The target, a coil containing protein, had this sequence: MGVSIKKAHKKQPLTVSARPRPNIRTQVTREHSNMRGERVEQVLKDVNQPVEIPDKEYTQPVANVGFNCRMTKNLGDFNSLQVGVSLHLPCYVNEIDETYNLAKEFVESKLNETLDEYADITPEDFEE

The starting binder was a nanobody with this sequence: EVQLVESGGGLVQAGGSLRLSCVASGIRSSLLYMAWYRQPPGNERDWVATIFLKSPSYADSVKGRFTVSRDNAKNTLYLQMNSLEPEDTATYYCWDLLNNIWGQGTLVTVSS

Predicted complex (target, then binder):
């Protein structure tokens, strides 16, 4: 599997509340050469789903586990498809390893599902 | 594709108990971040309980009476409801927060 895995770095802005929420993002982009030979990107899908949850009282130290996976699929004719899925899950510190494994399984499964949605795409699908 | 099907609703007398089930089906089940909500007749949907991984949380109105649990081997989320009151009458829904999928609901009627 031609998968490039990149671990998301957890970084909080100076002005943002530290209340973590689950978040799922799915991105699909096409990279191709235009008629002038320039490399350009076209966004085919960008769905960002922060998960609203009821107020939760955290009674133990909390971590935010992040997992991000991206895959590039060569379409031929200088076309490629990049598919990325990322997931962030809050959990207690003693749950980090279990949460990471579950997040990895979820992200990998979602990545494959998204790739299947684009299984039949070809460079000709973008000609007008 | 994930589907959620609730069951276990029905008519029960005040002070009684019911256990609701929410069975997940589809390509994969994650039951990692699940919730129960309820919609009383003529009212908005209210939060009842959430279970994140191993950590349950409850609305004040049900705390001590309701217990949420999960059986991953059966891909099933449970809501054990004890000491039921007429105010608990509602259609109960389960929600998979990560997949953003709701079940169709199961009606609970608590008679006085």
């Amino acid at each position: 599997m031609g998968v490039s895995i990149k671990k998301a770095h957890k970084k909080q802005p100076l002005t943002v509340s530290a209340r973590p929420r689950p978040n799922i993002r799915t991105q699909v982009t096409r990279e191709h050469s235009n008629m002038r030979g320039e490399r350009v990107e076209q966004v085919l899908k960008d769905v960002n789903q922060p998960v609203e949850i009821p107020d939760k009282e955290y009674t133990q130290p909390v971590a935010n586990v992040g997992f991000n996976c991206r895959m590039t699929k060569n379409l031929g004719d200088f076309n490629s498809l990049q598919v990325g899925v990322s997931l962030h899950l809050p959990c207690y510190v003693n749950e980090i390893d279990e949460t990471y494994n579950l997040a990895k399984e979820f992200v990998e499964s979602k990545l494959n599902e998204t790739l299947d949605e684009y299984a039949d795409i070809t460079p000709e699908d973008f000609e007008e | 594709e994930v589907q959620l099907v609730e069951s276990g609703g029905g008519l029960v007398q005040a002070g009684g108990s019911l256990r609701l089930s929410c069975v997940a089906s589809g390509i994969r089940s994650s039951l990692l971040y699940m919730a129960w909500y309820r919609q009383p007749p003529g009212n908005e949907r209210d939060w009842v309980a959430t279970i994140f991984l191993k950590s349950p949380s409850y609305a004040d109105s049900v705390k001590g009476r309701f217990t949420v649990s999960r059986d991953n081997a059966k891909n099933t989320l449970y809501l054990q409801m004890n000491s039921l009151e007429p105010e608990d009458t509602a259609t109960y829904y389960c929600w998979d927060l990560l997949n953003n999928i709701w079940g169709q609901g199961t009606l609970v009627t608590v008679s006085s």

The site combined a hydrophobic patch of strand and helix (target V51, L89, L102, F106), an acidic helical stretch (E95, E98) and a loop running through I53, P54 and K56. From the binder's CDR1, L32 rested on target L102, while Y33 met P22 and L89. From CDR2, F52 lay against target I53, L53 met E95 and T99, and K54 formed a salt bridge with E98. From CDR3, L97 covered target V51, and L98 covered L89 and F106. Framework W47 sat on target P54.

Numbering is sequential along each chain and follows no antibody scheme. Every structure and binding effect described here was predicted by computation, not measured. Each round mutated the baseline, meaning the best design so far.

## Round 1: Y33W, K54D

Together, Y33W and K54D left the binder's predicted grip about the same, and the baseline stayed. W33 kept target L89 but traded P22 and a hydrogen bond to the P90 backbone for V51, I53, F106 and a bond to the E52 backbone. D54 lost the salt bridge and put a negative charge near target E95. The pose also shifted, and better packing may have offset the repulsion.

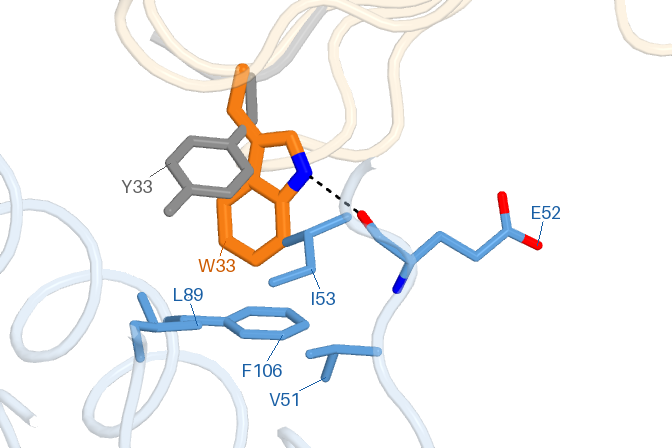
Y33W near target V51, E52, I53, L89 and F106, with the old binder laid onto the new pose (old side chain gray, new orange, target blue). In every panel, a dashed line is a polar contact in that particular model; the text goes by what most predictions agree on, which may be fewer bonds.

## Round 2: R28H, Y33I, L53V, L98K

The combination of R28H, Y33I, L53V and L98K weakened the predicted interaction and was dropped. No reliable pose emerged, so only the old contacts offered clues. R28 had only grazed the target, but Y33I removed a hydrogen-bonding ring, L53V shortened a packing side chain, and L98K put a charge where leucine had met target L89 and F106. Any of these could have hurt.

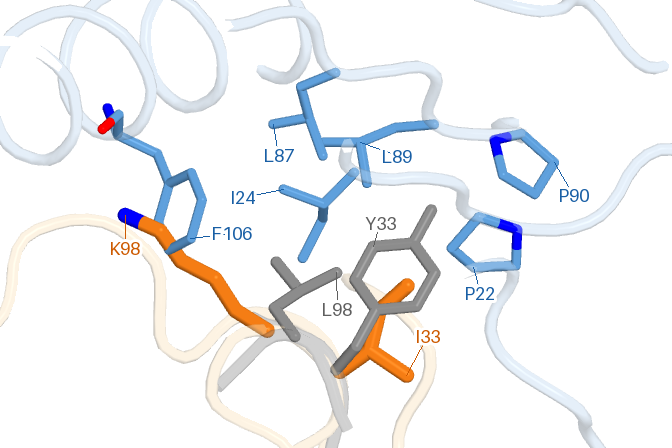
Y33I and L98K laid onto the earlier pose, near target P22, L89, P90 and F106.

## Round 3: L32N, N99P

L32N with N99P was predicted to reduce affinity, so the baseline stood. The variant could not be placed with confidence. Polar asparagine probably suited target L102 less than leucine had. Binder N99 had only brushed target F106, though proline may have distorted CDR3.

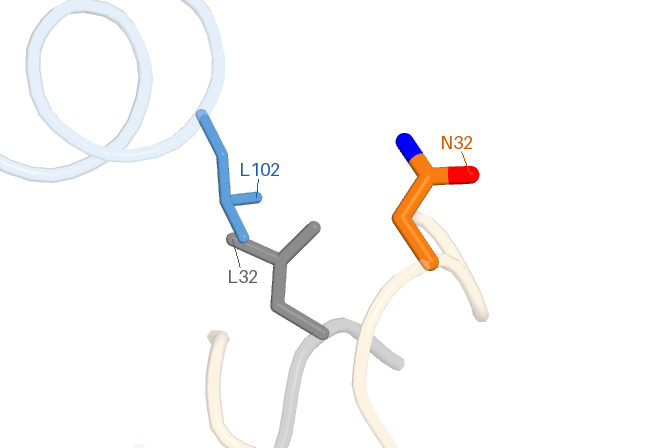
L32N beside target L102.

## Round 4: S30L, L32I, F52K, S55T

Computationally, the binder carrying S30L, L32I, F52K and S55T bound less favorably than the baseline and was discarded. Its pose was uncertain. The serines had made little or no contact, so suspicion fell on the lysine replacing a ring against target I53, and on the altered branching beside target L102.

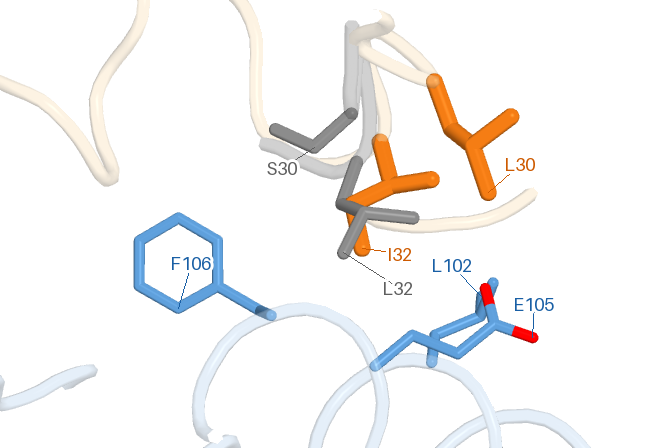
S30L and L32I laid onto the earlier pose, near target L102, E105 and F106.

## Round 5: S57Y, N99A

S57Y and N99A did not appreciably alter modelled binding, and neither was kept. In CDR2, Y57 leaned on target P54, whereas serine had skimmed K56. A99 lost the faint contact with target F106. Either both changes mattered little or they cancelled.

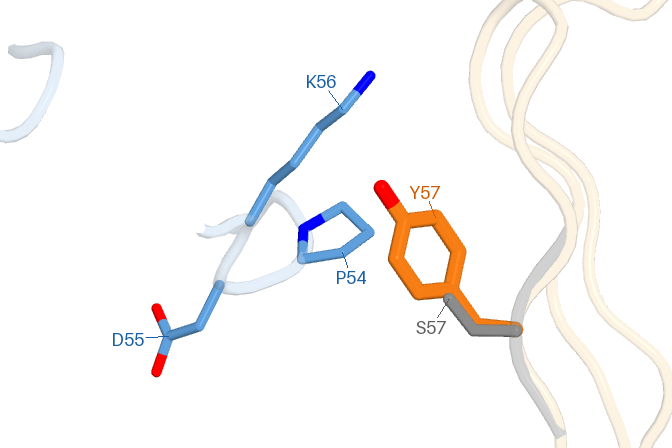
S57Y near target P54, D55 and K56, with the old binder laid onto the new pose.

## Round 6: S57D, L97D

The variant with S57D and L97D was expected to bind less strongly than the baseline and was set aside. It had no convincing pose. Binder L97 had covered target V51, and burying a carboxylate against valine is usually costly. D57 might have paired with target K56, but acidic D55 and E57 flanked that lysine.

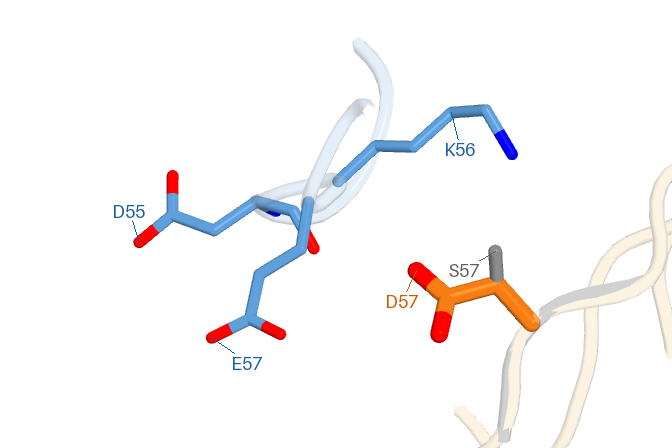
S57D laid onto the earlier pose, near target D55, K56 and E57.

## Round 7: L32A, L53S

L32A and L53S made the binder less sticky in the prediction, and both were dropped. No dependable pose was found. The leucines had reached target L102, E95 and T99, so the shorter replacements plausibly left that helical surface uncovered.

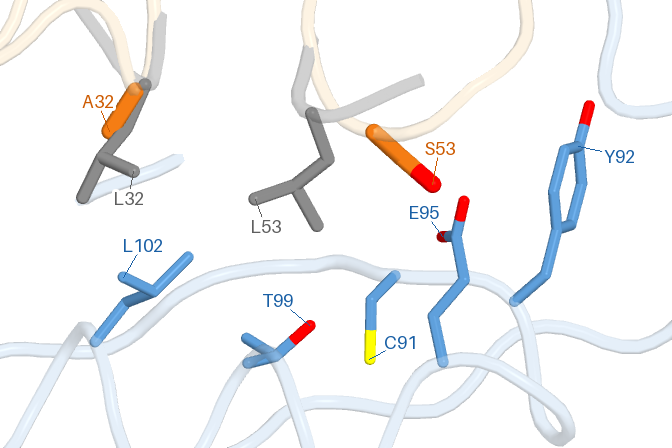
L53S and L32A laid onto the earlier pose, near target E95, T99 and L102.

## Round 8: F52R, S55G

F52R with S55G weakened the computed interaction, leaving the baseline unchanged. The binder's placement was unresolved. As in round 4, a positive charge replaced the ring that had met hydrophobic target I53. S55 had lightly touched target K56, Y92 and E95, and glycine there may also have loosened CDR2.

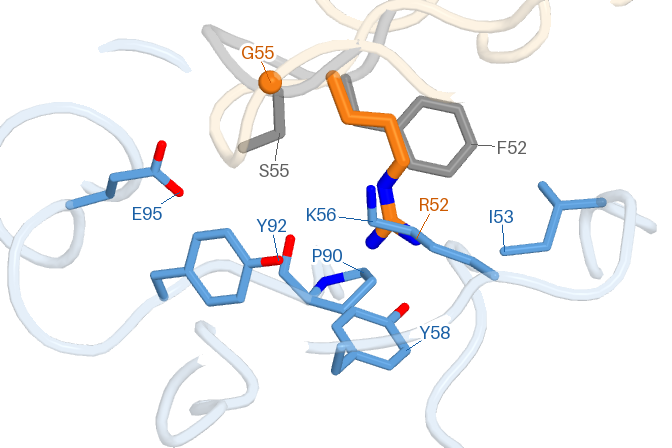
F52R and S55G laid onto the earlier pose, near target I53, K56, Y92 and E95.

## Round 9: S29A, L32H, Y33F, S57M

S29A, L32H, Y33F and S57M together were predicted to enhance affinity, and all four entered the baseline. F33, lacking tyrosine's hydroxyl, gave up the bond to target P90 and the P22 contact, and settled against L89 and L102. H32 kept target L102, M57 lay along target K56, and A29 still made no steady contact.

Elsewhere, binder F52 gained target P90, W95 gained E52, and L98 formed a backbone hydrogen bond with Q49. The fit seemed to improve broadly, but no single mutation could take the credit.

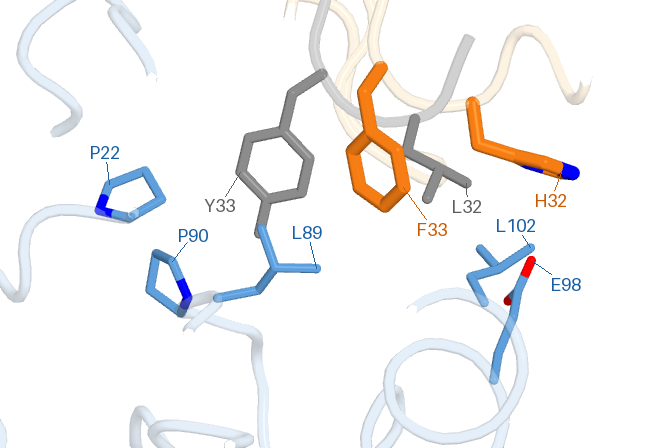
Y33F and L32H near target P22, L89, P90, E98 and L102.

## Round 10: F52W, L98Y

Computationally, the binder carrying F52W and L98Y bound far less favorably than the baseline and was rejected. No trustworthy pose remained. In the baseline, F52 had fitted against target I53, L89 and P90, and L98 had nestled among I24, V51, L87 and F106. Both replacements were bulkier, which suggested that at least one site lacked room.

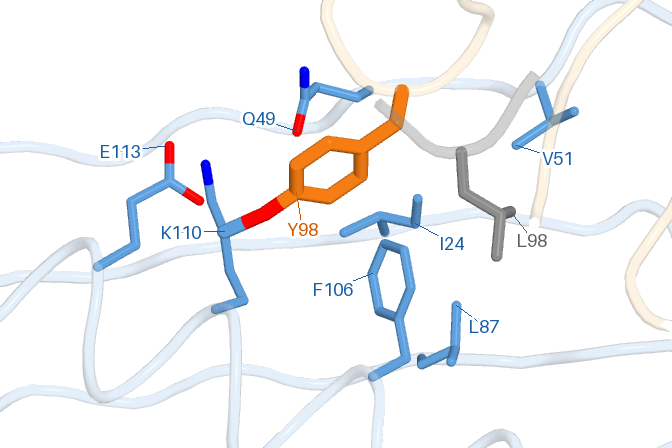
L98Y near target I24, Q49, V51, L87 and F106.

## Round 11: R28I, P56I

R28I and P56I boosted predicted binding and were carried forward. In the baseline, R28 had lain against target F106 and S109, hydrogen-bonded to S109 and formed a salt bridge with E113, while sitting near positive K110. I28 merely grazed target E105, and position 56 made no steady contact before or after.

Binder F52 gained target P22 and L53 gained C91, while the W95 contact and L98 hydrogen bond from round 9 disappeared. Relief of repulsion may have helped, but the contacts did not clearly explain the gain.

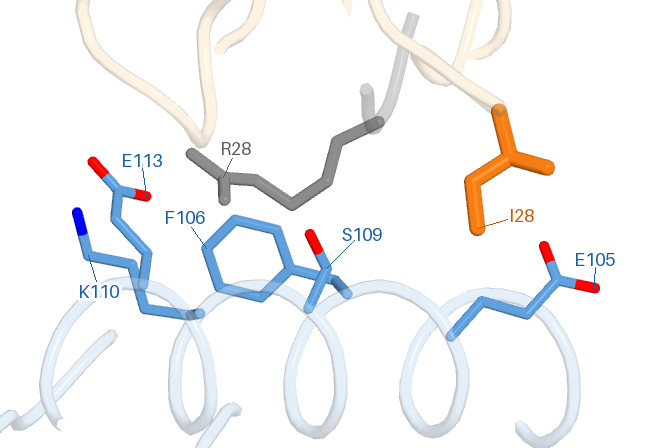
R28I near target E105, F106, S109, K110 and E113.

## Round 12: K54S, N100Q

The variant with K54S and N100Q was expected to bind more strongly, and it became the baseline. By then K54 had only fleeting contact with target E95 and E98, whereas S54 hydrogen-bonded to E95, including through the backbone. In CDR3, the longer Q100 turned a marginal contact with target Q49 into a hydrogen bond. These bonds probably outweighed binder L98 losing target V51.

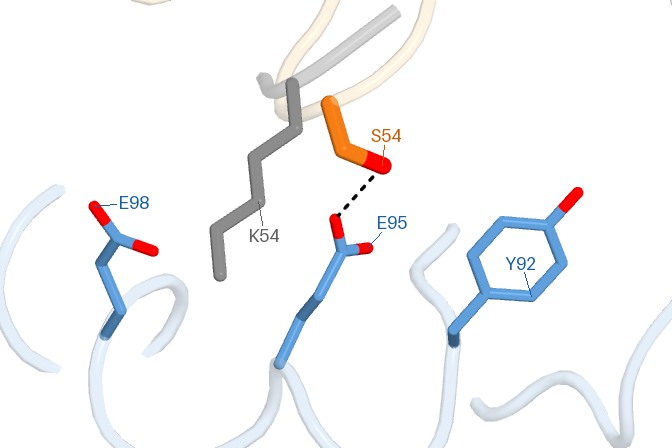
K54S near target Y92, E95 and E98.

## Round 13: H32R, L53T

H32R and L53T made the modelled binder far less sticky, and neither was retained. The pose became uncertain. Baseline H32 had both hydrogen-bonded to target E98 and rested on L102, a double role that long, flexible arginine might not reproduce despite its suitable charge. T53 may have been too short to reach target C91.

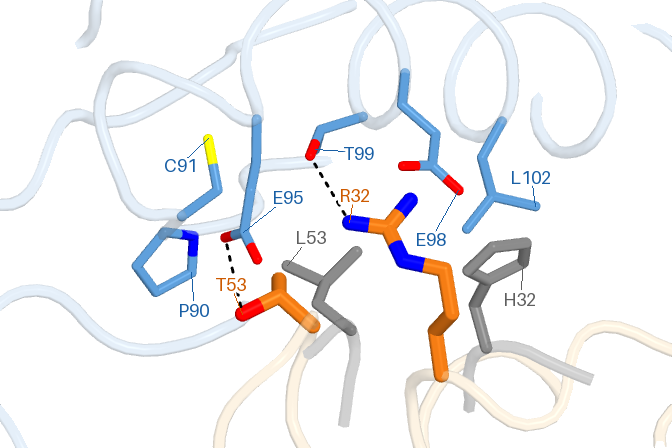
L53T and H32R near target C91, E95, E98 and L102.

## Round 14: F33D, N99Y

F33D with N99Y greatly weakened the predicted interaction and was discarded. The variant had no credible pose. Aspartate put a charge where F33 had met target L89 and L102, the likelier problem, although a bulky tyrosine near target F106 could have contributed.

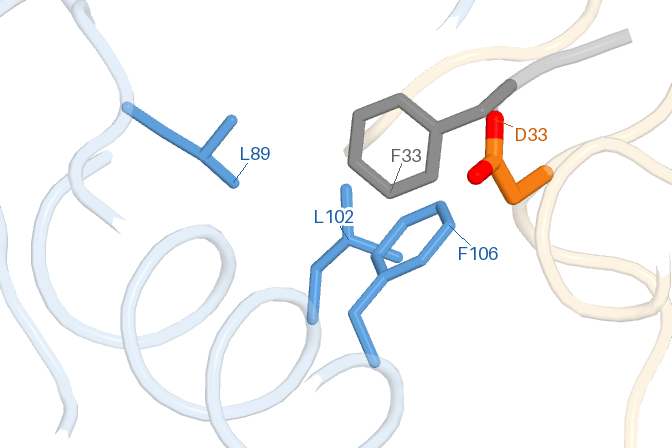
F33D near target L89, L102 and F106.

## Round 15: I28T, T50D

I28T with T50D was predicted to reduce affinity sharply, so the baseline held. The complex could not be modelled confidently. In the baseline, I28 had come to rest on target E105, and T50 of CDR2 on P54. Lost packing at the first site or a buried charge at the second might account for the drop.

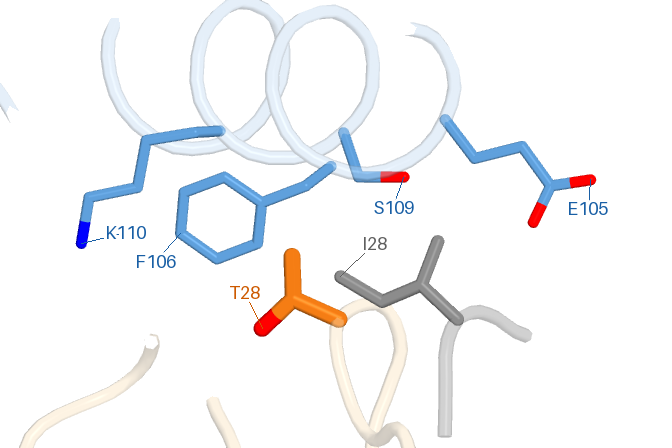
I28T near target E105, F106, S109 and K110.

## Round 16: F33L, F52L, S54P, Q100N

Computationally, the binder carrying F33L, F52L, S54P and Q100N bound far less favorably than the baseline and was dropped. L33 met target P22 instead of L89 and L102, and L52 kept only glancing contact with I53 and P90. P54, with neither hydroxyl nor backbone NH, touched target E95 without bonding, and N100 no longer reached Q49. Binder H32 also lost its bond to target E98, and L53 lost C91. The damage appeared to be spread across the interface.

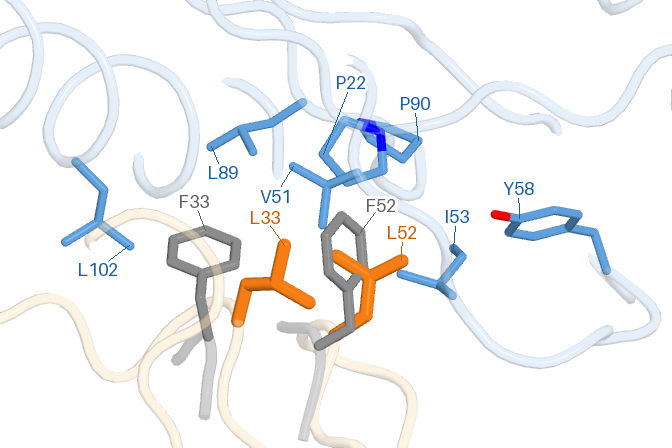
F52L and F33L near target P22, I53, L89, P90 and L102.

## The final design

The best design was the one from round 12: EVQLVESGGGLVQAGGSLRLSCVASGIIASLHFMAWYRQPPGNERDWVATIFLSSIMYADSVKGRFTVSRDNAKNTLYLQMNSLEPEDTATYYCWDLLNQIWGQGTLVTVSS

It carried R28I, S29A, L32H, Y33F, K54S, P56I, S57M and N100Q. It was predicted to bind far better than the start, with moderate confidence in the modelled interface.

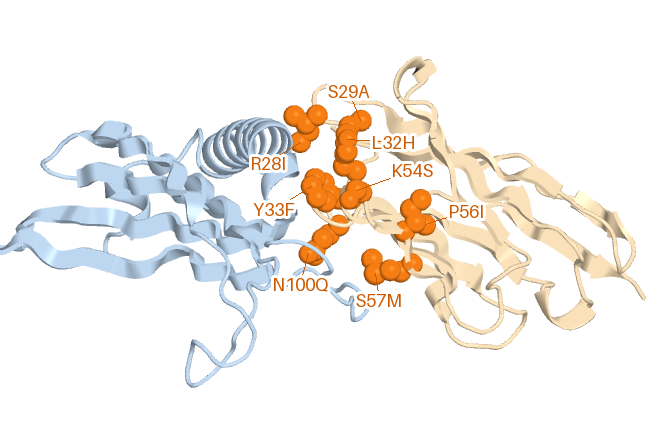
The final complex, with the target pale blue, the binder pale orange and side chains that differ from the start as orange spheres.

## What this target wants

The predictions favored a hydrophobic center of well-matched size. That meant an aromatic ring at binder position 33 against target L89 and L102, phenylalanine at 52 against P22, I53, L89 and P90, and leucines at 53 and 98 against C91 and the L87 and F106 pair, respectively. Binder W47, T50 and M57 covered the target loop around P54, and I28 rested on E105.

Around that center, they favored hydrogen bonds of the right reach: binder H32 to target E98, S54 to E95, S55 to K56 and Q100 to Q49.

They disfavored designs that put charge at binder positions 33, 50, 52, 97 or 98, shortened 32 or 53, resized 52 or enlarged 98. Because mutations always came in groups, these preferences were inferred from combinations, most persuasively at 33, 52 and 53, where several substitutions pointed the same way.